# Mutating a minibinder against a Psychromonas peroxiredoxin family protein

Target, a peroxiredoxin family protein from Psychromonas: MMIKYINADHLQDLMEAKKTCILNIVAAWCTDCTEQAKNVHSFAHSFTEKGISVFQINVQDEKNLFISPLHQQLTCLFGGHGFPRTILIKQGKIVDADNIEVISKKQLAQLADKFKKQLNLD

Starting binder: NSKKMKEGLKFVDSMFEKLEKEAKGKKTELKKEEGMKLMERFFKKMGVPEEQREKAKKAQSEIFESAKKGLIDLKDFKTQMRFLVLVIFLNQ

Here is the predicted structure of the unmutated complex.
């Protein structure tokens, strides 16, 4: 299953509607993000099966150049520089945004367990 | 909470609707001073704690400094303020 890319406007709609989802904040130039991409689909699949969407947001095409003021604001408000950043949104609320450089299959599996516990999904 | 969030979103929408009407569509961008004044009006109206105001103002100042010619599209800035409402009042 492919992970859908959304922009900052779409995220605002999700938060305003008090949706629960997982966000993966990435930058197109980021090699750690490219490496994570090899493993992130299985991570996303385990949540999609439980009705929890996993979205990706690209904030920079070029290093240190945000694609818009909105994407810079989003990055700042979710914890600042550090890609990839994997975030749990629960009912529009930023519950956990301190997951930076969670890249490997094993690390993502551990993060999935953590998020499922935070969502009361066992 | 949800009530404060809706009040905040309504205030932001009203503020920008009034601004756009008064400019008759001729104002399409904001400079830092203008944007910071609008943020201060929002903070005062919604009773945002000083600590959160300082954090938000510092972040927005950096965004203006990174913006092309130091200007932010009026529509983008409105969207930024709506996002700030969500972050502040959904996470209290």
């Amino acid at each position: 299953m492919m992970i859908k890319y959304i922009n900052a406007d779409h995220l605002q709609d999700l938060m305003e509607a008090k949706k629960t989802c997982i966000l993966n904040i990435v930058a197109a130039w980021c090699t750690d993000c490219t490496e994570q991409a090899k493993n992130v689909h299985s991570f996303a699949h385990s949540f999609t099966e439980k009705g929890i969407s996993v979205f990706q947001i690209n904030v920079q095409d070029e290093k240190n150049l945000f694609i818009s003021p909105l994407h810079q604001q989003l990055t700042c408000l979710f914890g600042g520089h550090g890609f990839p950043r994997t975030i749990l949104i629960k009912q529009g609320k930023i519950v956990d945004a301190d997951n930076i450089e969670v890249i490997s299959k094993k690390q993502l599996a551990q993060l999935a367990d953590k998020f499922k516990k935070q969502l009361n999904l066992d | 909470n949800s009530k404060k969030m809706k009040e905040g979103l309504k205030f932001v929408d009203s503020m920008f609707e009034k601004l756009e009407k008064e400019a008759k569509g001729k104002k399409t961008e904001l400079k830092k001073e203008e944007g910071m004044k609008l943020m201060e009006r929002f903070f005062k109206k919604m009773g945002v704690p000083e600590e959160q105001r300082e954090k938000a103002k510092k972040a927005q100042s950096e965004i203006f400094e990174s913006a092309k010619k130091g200007l932010i599209d009026l529509k983008d800035f409105k969207t930024q303020m709506r996002f700030l409402v969500l972050v502040i009042f959904l996470n209290q």

All structures and outcomes here come from prediction rather than measurement.

## Mutant 1

Is the S2->E/Q80->N/L86->Y binder predicted to retain less affinity than the reference, the best design so far?

Result: Yes, far less, so the starting design remains the reference. On binder helix 4, Y86 hydrogen-bonds to target E16 but gives up leucine's packing against target Q12 and M15. Binder R82 also loses its salt bridge to E16. These losses may outweigh E2's new salt bridge to target K18 and N80's added hydrogen bonds.

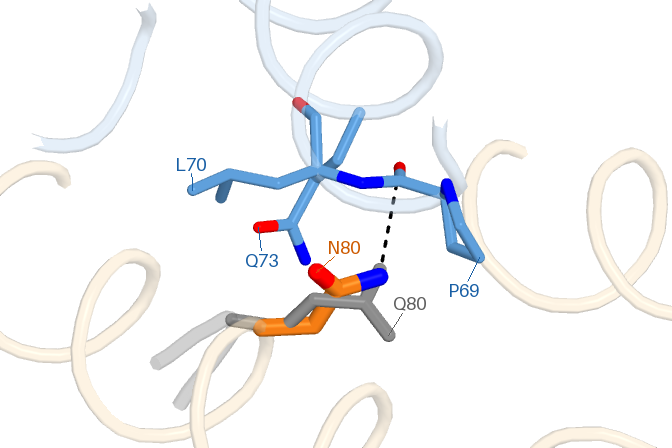
Q80->N beside target P69, L70 and Q73, with the old side chain gray, the new orange and the target blue. Only one of the repeated predictions is pictured each time, with dashes for its possible hydrogen bonds; the description keeps to bonds found in a majority of the models.

## Mutant 2

Where does Q80->L/R82->P/N91->T stand against the reference in predicted binding?

Result: Far behind. L80 keeps glutamine's contacts, but P82 cannot pair with target E16, and proline may distort helix 4. In the binder's terminal loop, T91 loses asparagine's hydrogen bond to the backbone of target I94.

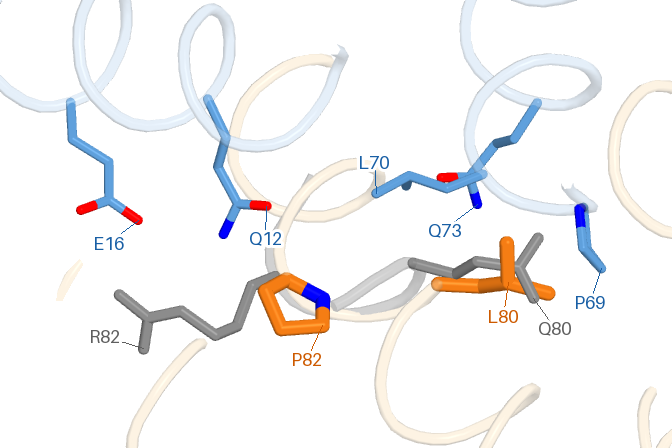
Q80->L and R82->P with target Q12, E16, P69, L70 and Q73.

## Mutant 3

Does I63->M/F83->W render the binder less effective in the prediction?

Result: Yes, much less. Binder F83 sits among hydrophobic target residues L11, M15, L74 and L77. Tryptophan also reaches target F78, but its bulk may displace neighbors, since binder L86 leaves target M15. On helix 3, M63 loses isoleucine's contact with target Q72.

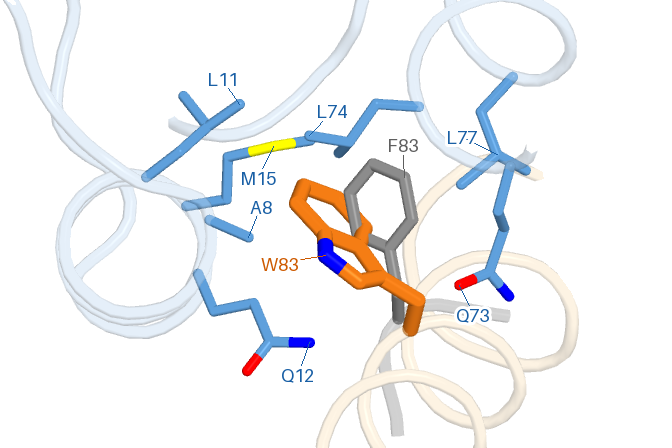
F83->W among target L11, Q12, M15, Q73, L74 and L77.

## Mutant 4

Is L84->I/L90->V expected to retain less affinity than the reference?

Result: Yes, far less. I84 gains packing against target Q73, but the shorter V90 touches target G92 and K93 without reaching M15. Both new residues are beta-branched, which may strain helix 4.

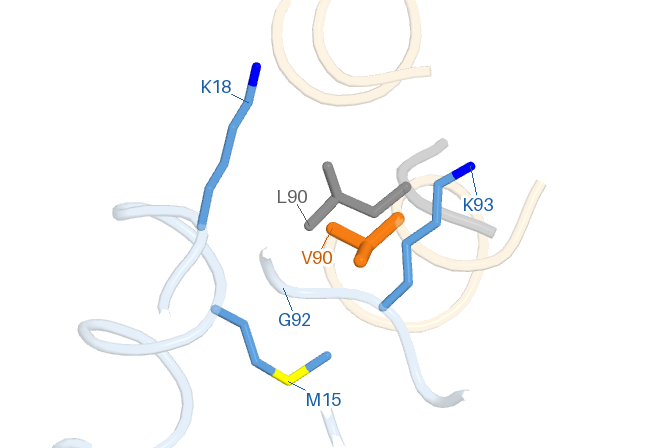
L90->V near target M15, K18, G92 and K93.

## Mutant 5

Where does S66->I/R82->N fall in modelled binding?

Result: Far behind the reference. Binder position 66 only grazes target Q72 with either side chain. The clearer loss is the salt bridge to target E16, which the short, neutral N82 cannot form.

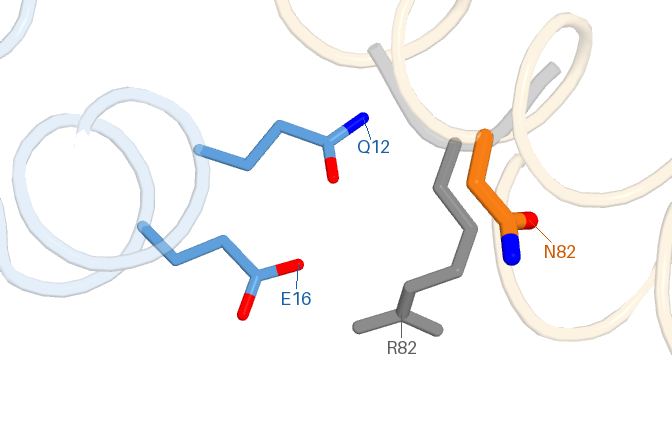
R82->N near target Q12 and E16.

## Mutant 6

Does R82->H/N91->V make predicted binding less effective?

Result: Yes, much less, and no reliable bound structure emerges. Histidine is a poor substitute for arginine's charge and reach toward target E16, while valine's side chain cannot hydrogen-bond to target I94. Either could be responsible.

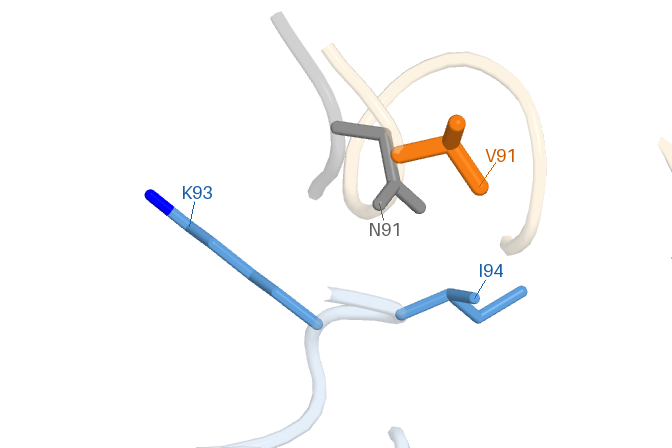
N91->V near target K93 and I94.

## Mutant 7

Is I63->V/S66->A predicted to hold less affinity than the reference?

Result: No, it holds more and becomes the reference. V63 keeps isoleucine's packing against target P69, Q72 and Q73, and binder E62 gains a backbone hydrogen bond with Q72. A smaller residue at 63 and helix-favoring alanine at 66 may seat helix 3 better, though neither is tested alone.

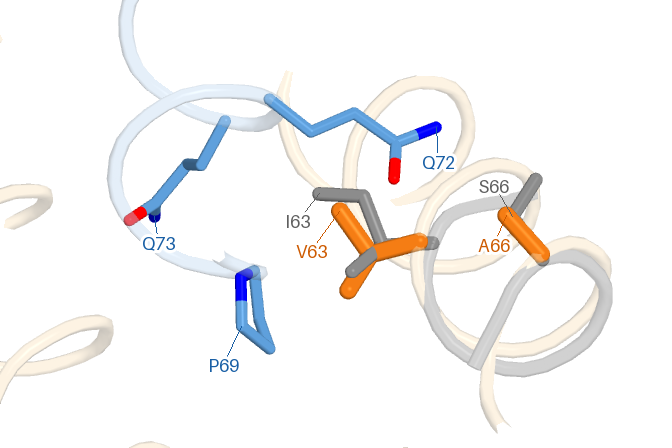
I63->V and S66->A facing target P69, Q72 and Q73.

## Mutant 8

Where does K55->I/V87->W stand in computed binding?

Result: Behind the reference. W87 leaves target I94 to pack against target L77 and hydrogen-bond to its backbone. I55 nearly loses L77, where lysine's long chain rested, so the mutant seems to trade contacts rather than add them.

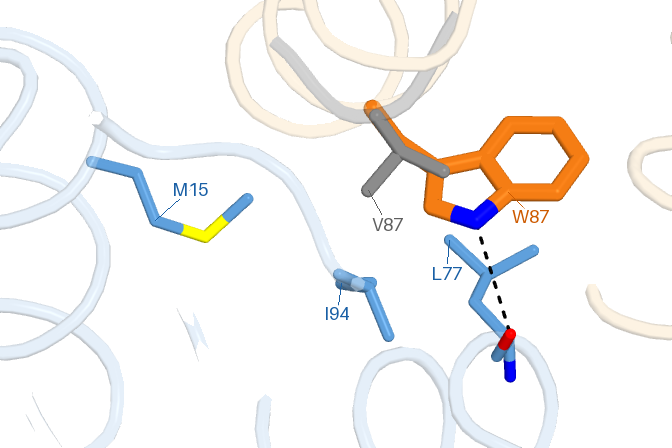
V87->W near target M15, L77 and I94.

## Mutant 9

Does E62->T/Q80->L/L90->V leave the binder less effective, as modelled?

Result: Yes, much less. T62 keeps the backbone bond with target Q72, but L80 cannot replace glutamine's hydrogen bond to target P69. V90 falls short of target M15 and K18, and binder R82's salt bridge disappears.

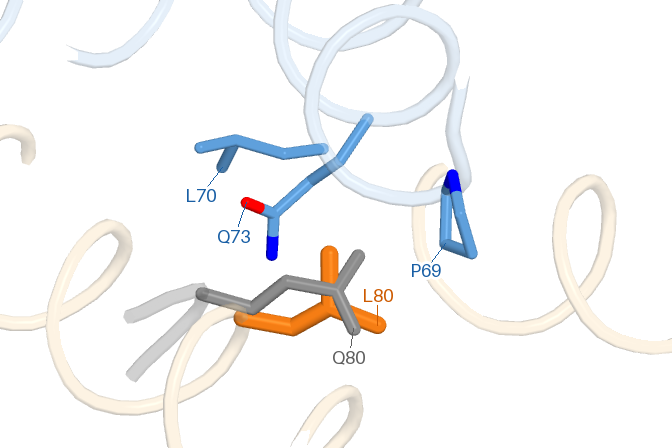
Q80->L against target P69, L70 and Q73.

## Mutant 10

Is E62->F/T79->N/Q80->T expected to keep less affinity than the reference?

Result: Yes, it keeps less. F62 adds packing against target F66, Q72 and C76. However, N79 loses target L70 and the short T80 loses target P69, suggesting that helix 4's cover of this nonpolar patch matters more.

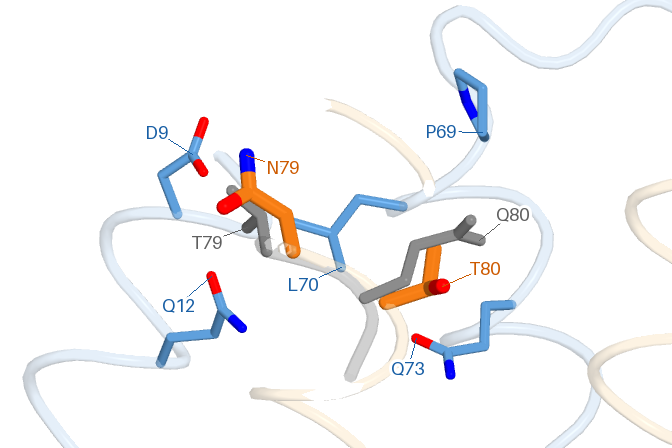
Q80->T and T79->N with target Q12, P69, L70 and Q73.

## Mutant 11

Where does E62->H/D76->Y/Q80->Y rank in predicted binding?

Result: Far behind the reference. Y76 reaches target S68 and L70, but Y80 retains only target Q73, and H62 loses the backbone bond with target Q72. The tyrosines may crowd this end of helix 4.

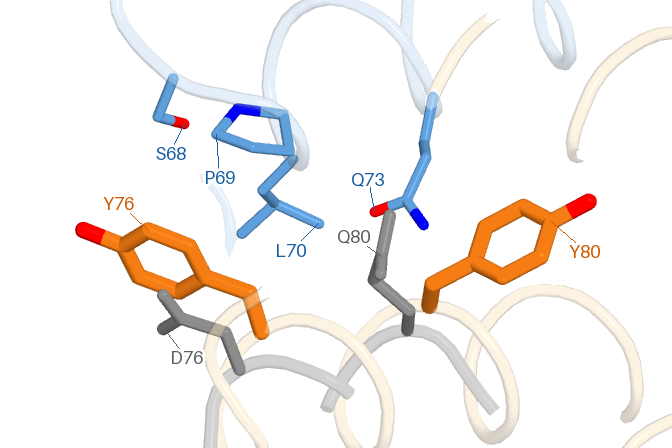
Q80->Y and D76->Y near target S68, P69, L70 and Q73.

## Mutant 12

Does L9->I/A66->G/L84->Q render modelled binding less effective?

Result: Yes, much less. On helix 1, I9 loses leucine's contact with target E16. Binder positions 66 and 84 hardly meet the target, so flexible glycine and polar glutamine may instead unsettle the binder's fold.

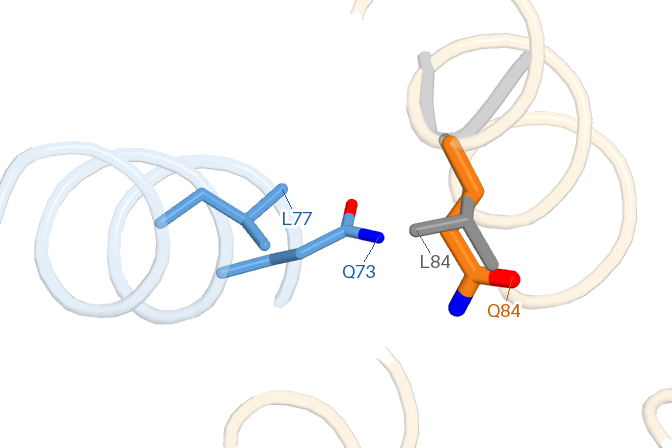
L84->Q near target Q73 and L77.

## Mutant 13

Is K55->L/D76->T/L90->W predicted to retain less affinity?

Result: No, about the same, and the reference stays. L55 preserves packing against target L77, and T76 picks up target P69 as binder Q80 releases it. W90 exchanges target M15 for K93, suggesting room for a large residue here.

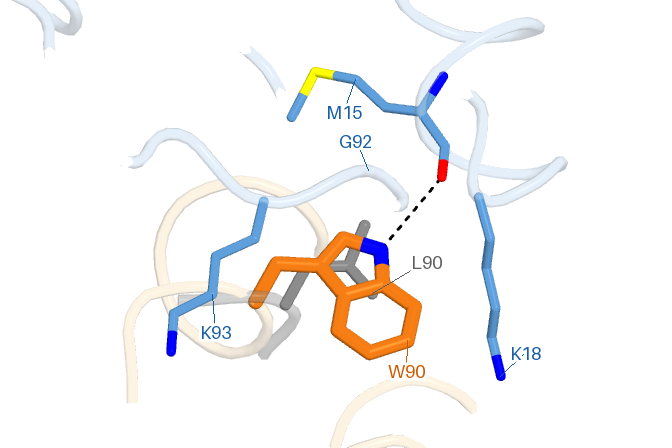
L90->W near target M15, K18, G92 and K93.

## Mutant 14

Where does E62->Q/L86->I stand in expected binding?

Result: About level with the reference, which is kept. Q62 preserves the backbone bond with target Q72, and I86 covers target Q12, M15 and E16 as leucine does. Both mutations are conservative, and the packing lost elsewhere apparently costs little.

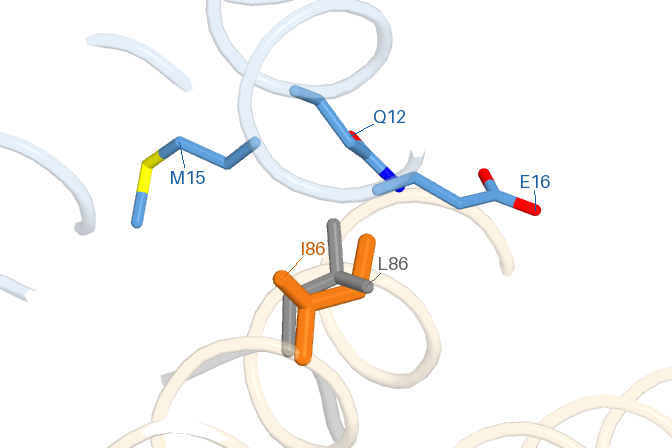
L86->I against target Q12, M15 and E16.

## Mutant 15

Does A66->L/F83->T make the binder less effective in the model?

Result: Yes, much less, with its placement left uncertain. Small, polar threonine probably cannot fill the hydrophobic site that F83 occupies between target M15, L74, L77 and F78. L66 may contribute too.

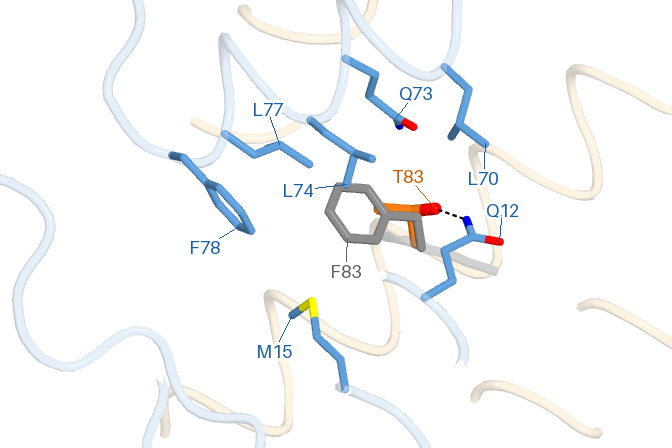
F83->T with target M15, L74, L77 and F78.

## Mutant 16

Is L9->H/Q60->Y computed to hold less affinity than the reference?

Result: Yes, far less, and no dependable complex is predicted. In the reference, L9 packs against target E16 and Q60 only brushes target Q73. These modest contacts do not explain so large a drop.

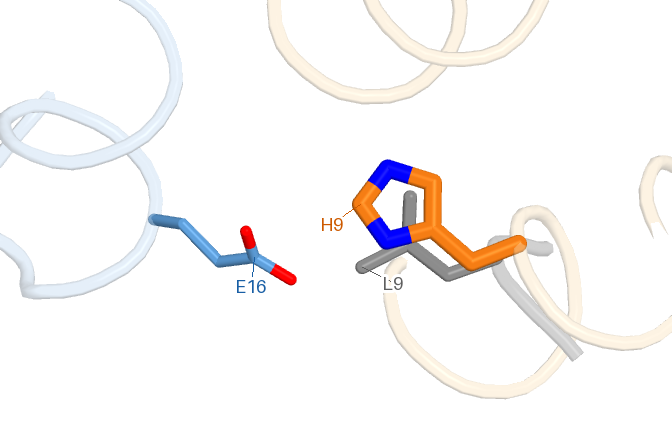
L9->H near target E16.

## Mutant 17

Where does F83->H/N91->H fall in predicted binding?

Result: Far behind the reference, without a trustworthy binding mode. Histidine keeps a ring at 83 but is smaller and more polar, a likely mismatch for the target's leucines and methionine. H91 may also disrupt the hydrogen bond to target I94.

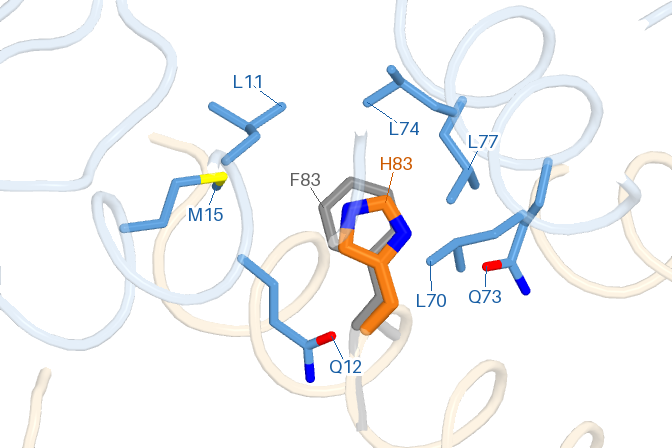
F83->H among target L11, M15, L74 and L77.

## Mutant 18

Does K45->E/Q80->M/L86->I render predicted binding less effective?

Result: No, more effective, and this mutant becomes the reference. M80 gives up the hydrogen bond to target P69 but keeps packing against P69, L70 and Q73, while binder Q60 gains a hydrogen bond to Q73. I86 keeps leucine's contacts, and E45, on helix 2, makes no lasting target contact. Methionine's flexible, nonpolar chain plausibly suits this patch, though its effect is not isolated.

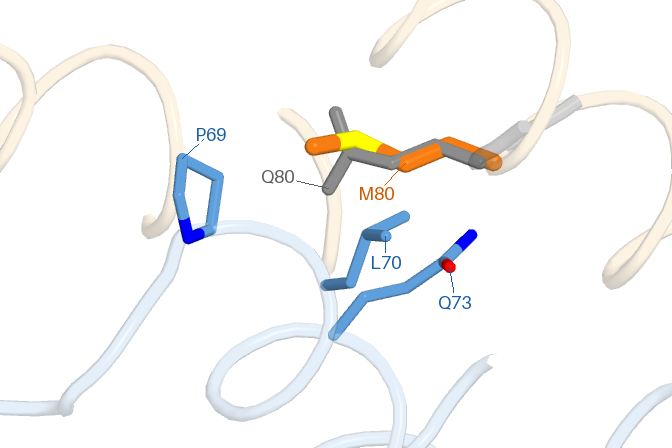
Q80->M against target P69, L70 and Q73.

## What this target wants

The best design carries K45->E/I63->V/S66->A/Q80->M/L86->I and is predicted to bind better than the start, with a confidently modelled interface.

Final binder: NSKKMKEGLKFVDSMFEKLEKEAKGKKTELKKEEGMKLMERFFKEMGVPEEQREKAKKAQSEVFEAAKKGLIDLKDFKTMMRFLVIVIFLNQ

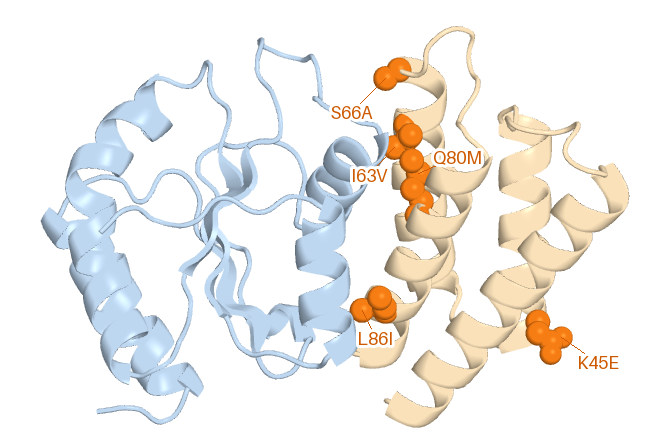
The final complex, with the target pale blue, the binder pale orange and the mutated side chains as orange spheres.

Because mutations come in groups, preferences at single positions are inferences. The predictions favor an interface led by binder helix 4: phenylalanine at 83 in the hydrophobic site, arginine at 82 opposite target E16, and methionine at 80 with threonine at 79 over target P69 and L70. Leucine or isoleucine suits 86, against target M15, and position 90 takes leucine or tryptophan.

On binder helix 3, they favor valine at 63 with alanine at 66, near target Q72. Leucine at 9 and asparagine at 91, bonded to the backbone of target I94, complete the edges.

The predictions argue against replacing R82, F83 or N91, against tyrosine at 80 or 86, and against valine at 90. Position 80 appears selective, since asparagine, leucine and threonine also occur only in mutants predicted to bind more weakly.